Designing a nanobody against arsenate reductase

The target is arsenate reductase from Actinocatenispora sera: MTSWVPGACTLPTVDQPLRQAEFDDVFAESGRCVERTADTAVRVEFEPAAAVAARLADLAMRECSCCSFFGFTLRMSDGRLLLDVEVPAAHLPVLDALAARATSAIPGARA

The starting nanobody, numbered sequentially along its chain: DVQLVESGGGLVQPGGSLRLSCAASESSARIRSVAWYRQGPGEQRELVAVINLRGDTFYADSVKGRFTISRDNAKNMVYLLMSNLRPEDTAVYYCNRHTNTPWGQGTQVTVSS

This is the structural model for those sequences.
């Protein structure tokens, strides 16, 4: 099991497993595919439903409030719902862990 | 939003077993990931176990091998089976679905001879 450990994150240690599970759930339930778009960036496509977009926005805001090195971009265009995740090079292992969890959770994901 | 309600607590002897339940307050709301936490008298809240929607689990070292978290998606329920209970497991137990969500009332577990 690959997990990200928020070295610069202010989320209490006791809450980290639940936060990771929250991401697992949205990936498994609504994720469609994962693409590494750059060394420091990953894109995850989701089912383009309003409830999914709202859930992603809430989760992303809570994550970047405690782990400020994450850059999240939620794109809703052309009937697609995309979440882009970027990190500084110093936090590449964190991005790798997030990408691995997304790939594991999304049934048809082929990296 | 979904509120979670804990139940199943009680008084039990050392070495005994008890099953806690975590249910949605609204039957139409799907429970996803759930974590069980506990807080003993004068202590800080600690993580006990987590289960995600797929059924993957995480356990605190203090309960590994003794506690089992499980889910029944058809019933929209999450359970914590506590076996080989010890006095130090005495606490109020809480289930929660989001970090930063207000805690429910919890369910008291008392392990005493």

Every structure and binding effect described here is predicted by computation, not measured.

Problem: The binder's V50, in CDR2, rests against the target's P17 and L18. What does V50L do?

Solution: By the model, the mutant is about as likely to bind as the start, which remains the parent sequence. Leucine keeps both contacts and reaches target A21, but binder S33 and N52 lose contacts with that same alanine, so gains and losses may cancel.

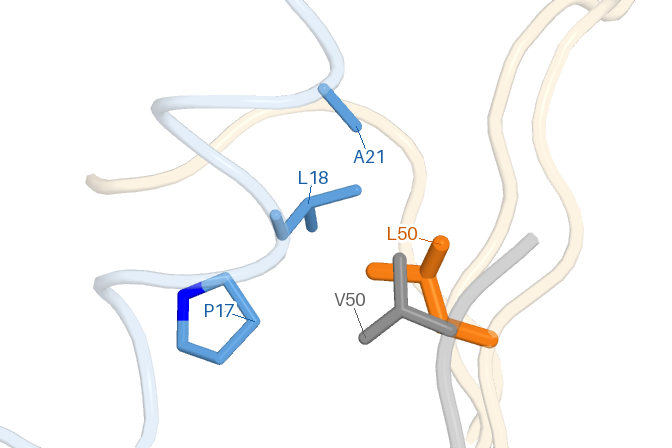
V50L beside target P17, L18 and A21, with the old side chain gray, the new one orange and the target's residues blue. Dashes in these pictures mark polar contacts in a single prediction; the text follows the consensus of the predictions, so the two can differ.

Problem: Binder N52 touches target A21 and hydrogen bonds to D24, while binder N96 grazes target L18. How does N52G+N96P fare?

Solution: The model finds it less likely to bind, and it is dropped. Glycine only brushes target D25, and proline makes no lasting contact. Losing the D24 bond could be responsible, as could proline's constraint on the CDR3 backbone.

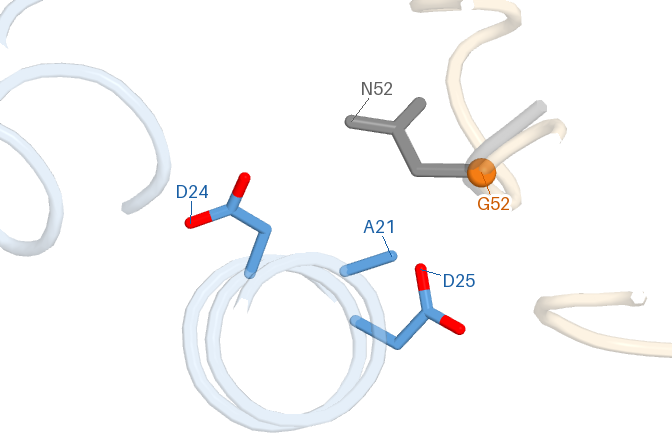
N52G with target A21, D24 and D25.

Problem: The ring of binder F58 lies against target P17. What happens with F58S?

Solution: The predicted chance of binding is essentially unchanged, and the parent sequence stays. Serine has no steady partner, which suggests that the ring's contact with P17 is dispensable.

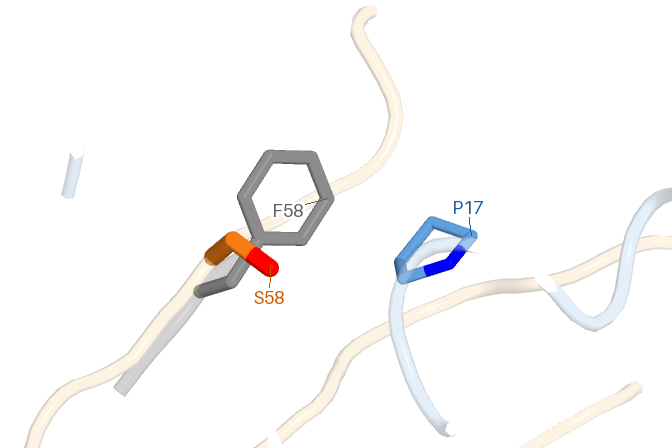
F58S with target P17.

Problem: Binder N96, in CDR3, only just reaches target L18. What comes of N96T?

Solution: This mutant is about as likely to bind, by the model, and is not adopted. Threonine skims L18 just as lightly, so it probably adds little to the interface.

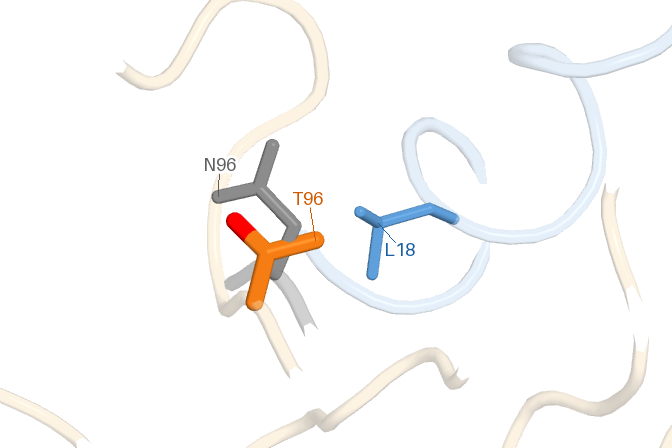
N96T with target L18.

Problem: V50I adds a carbon to the binder valine that meets target P17 and L18. What is the effect?

Solution: Binding becomes less likely in the model, so valine stays. Isoleucine touches the same residues, while binder Y37 and L47 lose contacts with target V14. Those losses also accompany F58S without a penalty, so the contacts do not clearly explain this result.

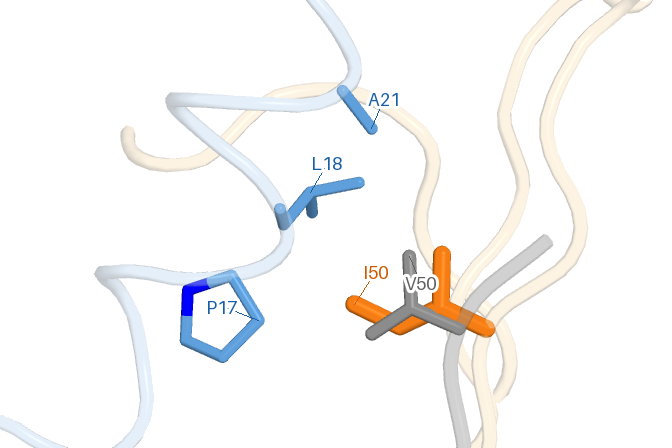
V50I with target P17, L18 and A21.

Problem: Binder L53 lies against target D25 and E29, with its backbone hydrogen bonded to D25, and binder N96 grazes target L18. What about L53R+N96D?

Solution: The model makes this mutant far less likely to bind, and it is discarded. It cannot be placed reliably on the target. Arginine would seem to suit the acidic neighbors, but its shape or the new charge at 96 may outweigh that attraction.

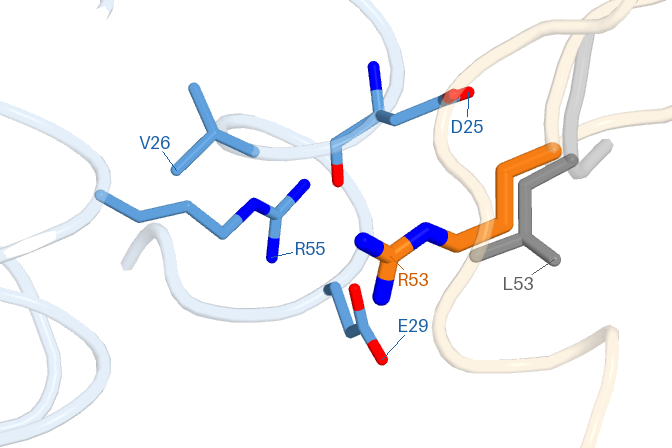
L53R overlaid on the parent's pose, with target D25, V26, E29 and R55.

Problem: Binder S33, in CDR1, hydrogen bonds to target D25 and the backbone of A21, and binder L53 touches target D25 and E29. How does S33I+L53K do?

Solution: It is far less likely to bind, by the model, and neither substitution is kept. No dependable binding arrangement emerges. Isoleucine may crowd the target helix, though its effect cannot be separated from the lysine's.

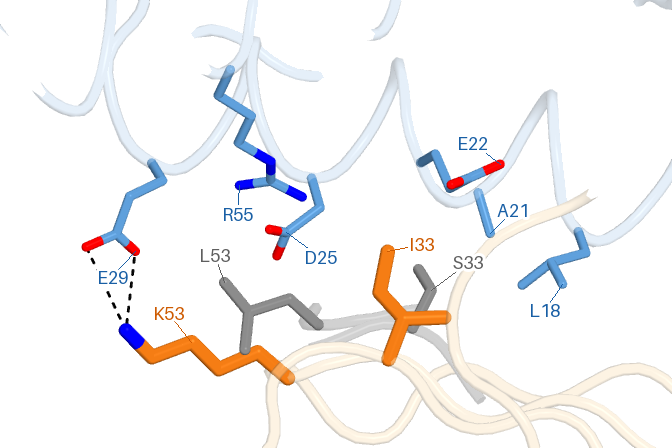
S33I+L53K with target A21, D25, E29 and nearby residues.

Problem: Binder R32 forms a salt bridge with target E29 and touches D25 and R55, while binder A35 sits against target L18. What does R32G+A35S do?

Solution: Predicted binding is much less likely, and the parent sequence stands. The model settles on no clear complex. Glycine cannot make the salt bridge, and serine brings a polar group toward a leucine, so either could be at fault.

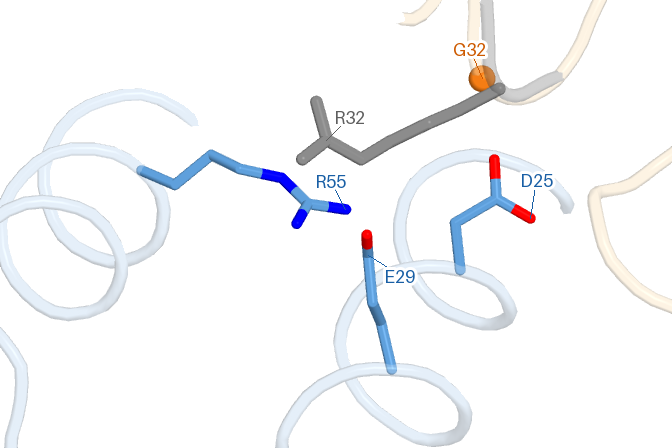
R32G overlaid on the parent's pose, with target D25, E29 and R55.

Problem: Binder S33 nestles against target A21 and bonds to D25. What follows from S33N alone?

Solution: The mutant is far less likely to bind in the model and is set aside. Its placement is uncertain. Asparagine can still form hydrogen bonds, so its larger size is the likelier obstacle.

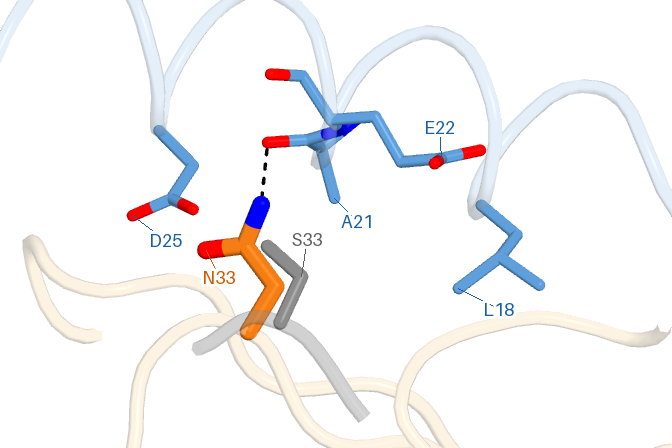
S33N with target L18, A21, E22 and D25.

Problem: The methyl group of binder A35 meets target L18. How does A35N fare?

Solution: By the model, binding is far less likely, so alanine remains. There is no trustworthy structure to inspect, but a larger, polar amide plausibly fits poorly against the hydrophobic leucine.

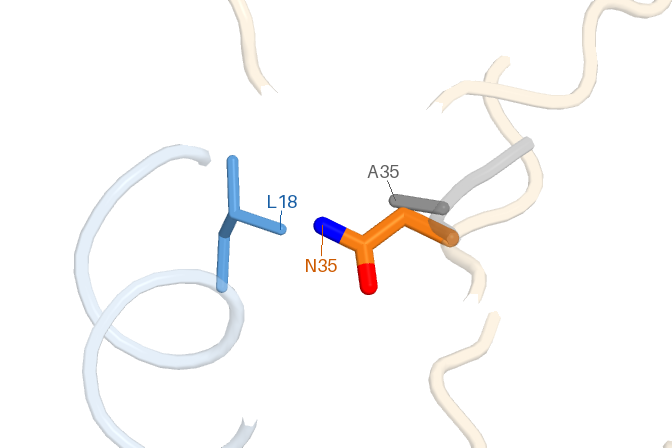
A35N with target L18.

Problem: Binder A35 contacts target L18, and binder N52 contacts target A21 and D24. What happens with A35V+N52K?

Solution: This pair leaves the nanobody much less likely to bind, by the model, and is rejected. No convincing complex forms. Valine is hydrophobic and lysine could pair with D24, so added bulk at either site may be the trouble.

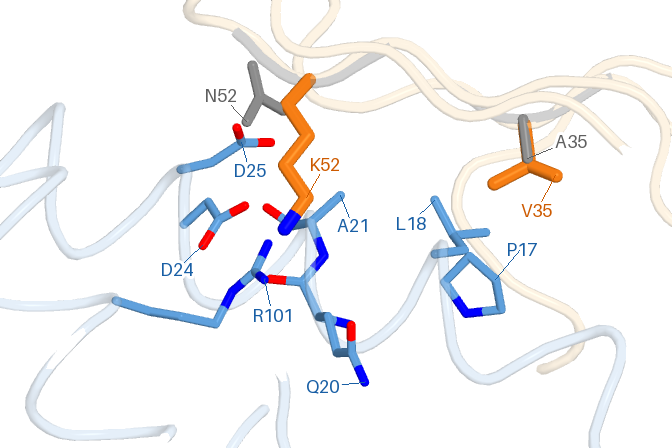
A35V+N52K overlaid on the parent's pose, with target residues including L18, A21 and D24.

Problem: Binder V34 brushes target L18, while binder R54 lies against target A28 and A105 and hydrogen bonds to the backbone of S104. What comes of V34Y+R54G?

Solution: The model judges it far less likely to bind, and the parent sequence is retained. Its position on the target is unresolved. Glycine gives up arginine's reach to a second helix, and tyrosine may disturb the nanobody's own core.

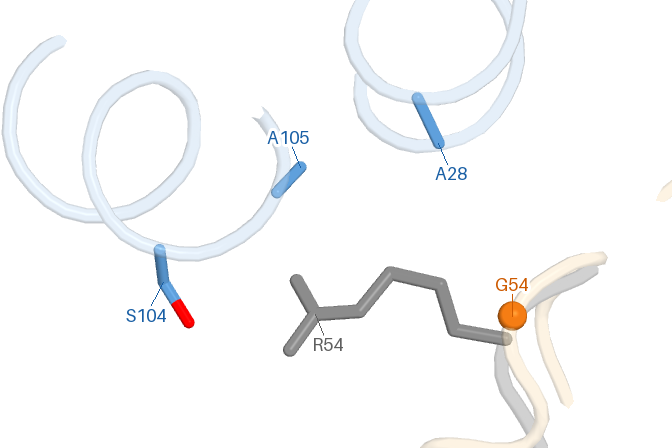
R54G with target A28, S104 and A105.

Problem: Binder N52 sits by target A21 and hydrogen bonds to D24. What does N52F do?

Solution: Binding is far less likely by the model, and asparagine stays. The mutant finds no well-defined fit. A bulky ring with no way to hydrogen bond to D24 probably suits this spot poorly.

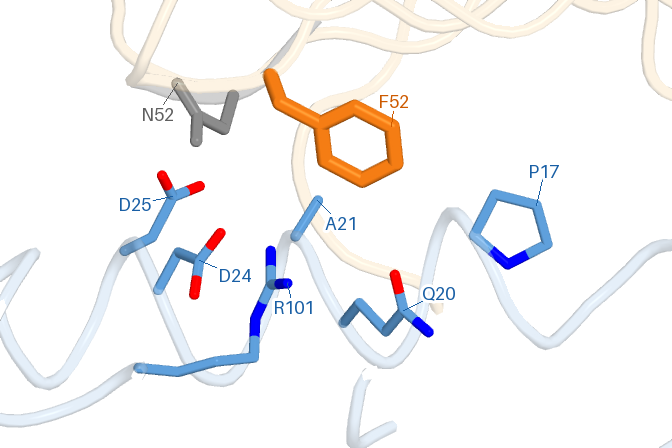
N52F with target residues including Q20, A21, D24 and D25.

Problem: Binder T99, in CDR3, touches target L11, D15 and L18 and hydrogen bonds to R19, E22 and R62. What is the effect of T99E?

Solution: The mutant is more likely to bind, by the model, and becomes the parent sequence. Glutamate forms salt bridges with target R19 and R62 and still touches D15. Pairing with the arginines apparently outweighs the nearby negative charge of target E22 and the loss of binder H98's hydrogen bond to it.

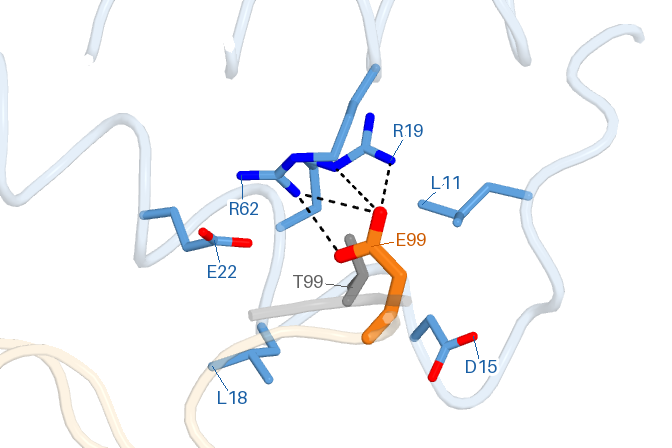
T99E with target L11, D15, L18, R19, E22 and R62.

Problem: Binder R30 scarcely reaches target E29, and binder S33 hydrogen bonds to target A21 and D25. How does R30K+S33A fare?

Solution: The model finds it more likely to bind, so both substitutions join T99E in the parent sequence. Lysine makes a salt bridge with E29. Alanine gives up serine's side-chain hydrogen bonds but keeps the A21 contact and the backbone bond to D25. The gain could come from the charge pair, a snug methyl group, or both.

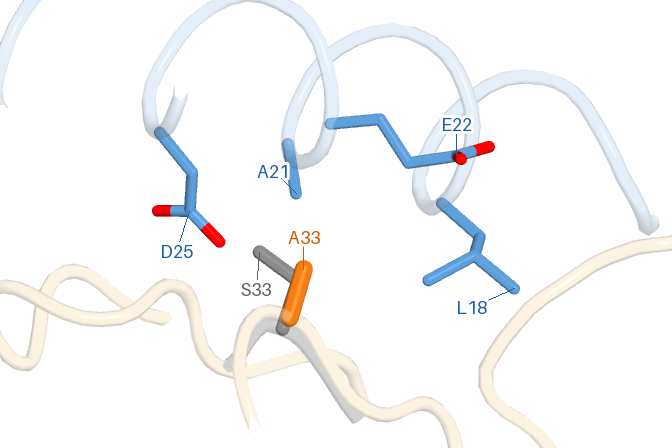
S33A with target L18, A21, E22 and D25.

Problem: Binder H98 now hydrogen bonds to target D58 and R62 and leans against the arginine. What happens with H98I?

Solution: This mutant is far less likely to bind in the model and is not carried forward. The nanobody docks differently, with isoleucine against target A99 and A100. Histidine's polar contacts probably help hold CDR3 at the earlier site.

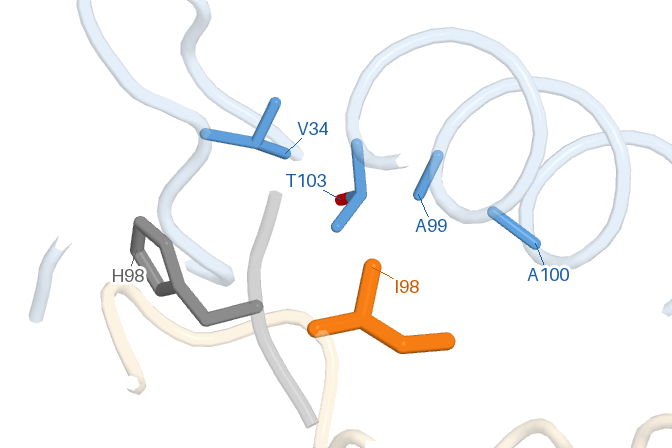
H98I, with the parent overlaid on the mutant's pose, beside target V34, A99, A100 and T103.

The best design overall is R30K+S33A+T99E: DVQLVESGGGLVQPGGSLRLSCAASESSAKIRAVAWYRQGPGEQRELVAVINLRGDTFYADSVKGRFTISRDNAKNMVYLLMSNLRPEDTAVYYCNRHENTPWGQGTQVTVSS

By the model, it is far more likely to bind than the start, and its interface is predicted with moderate confidence.

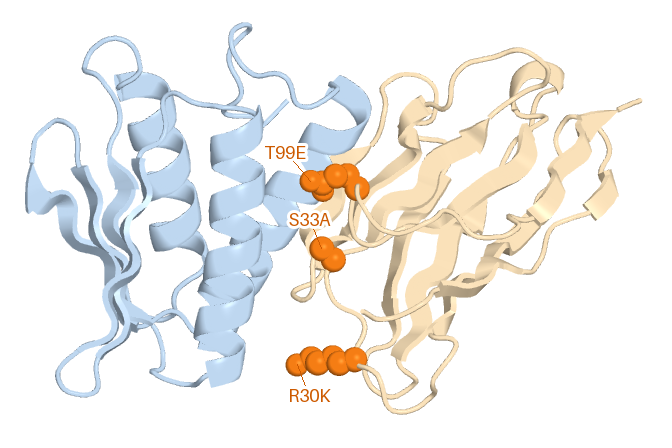
The final complex, with the target pale blue, the binder pale orange and the side chains of R30K+S33A+T99E as orange spheres.

Against this target, the predictions favor small binder side chains facing the helix that carries target L18 and A21. That means alanine at binder position 35 and alanine or serine at 33. Nearby, valine or leucine at binder 50 covers target P17 and L18, framework residues Y37 and L47 meet target V14, and the backbones of binder 33 and 53 bond to target D25.

Around that center, they favor matched charges and hydrogen bonds: binder E99 with target R19 and R62, binder H98 with target D58 and R62, and binder N52 with target D24. Binder K30 and R32 pair with target E29, and binder R54 reaches target S104, although no mutant tests these positions alone. Binder 58 tolerates serine, and 96 tolerates threonine.

In the binder, the predictions argue against larger side chains at 33 and 35, isoleucine at 50, and hydrophobic replacements for N52 or H98.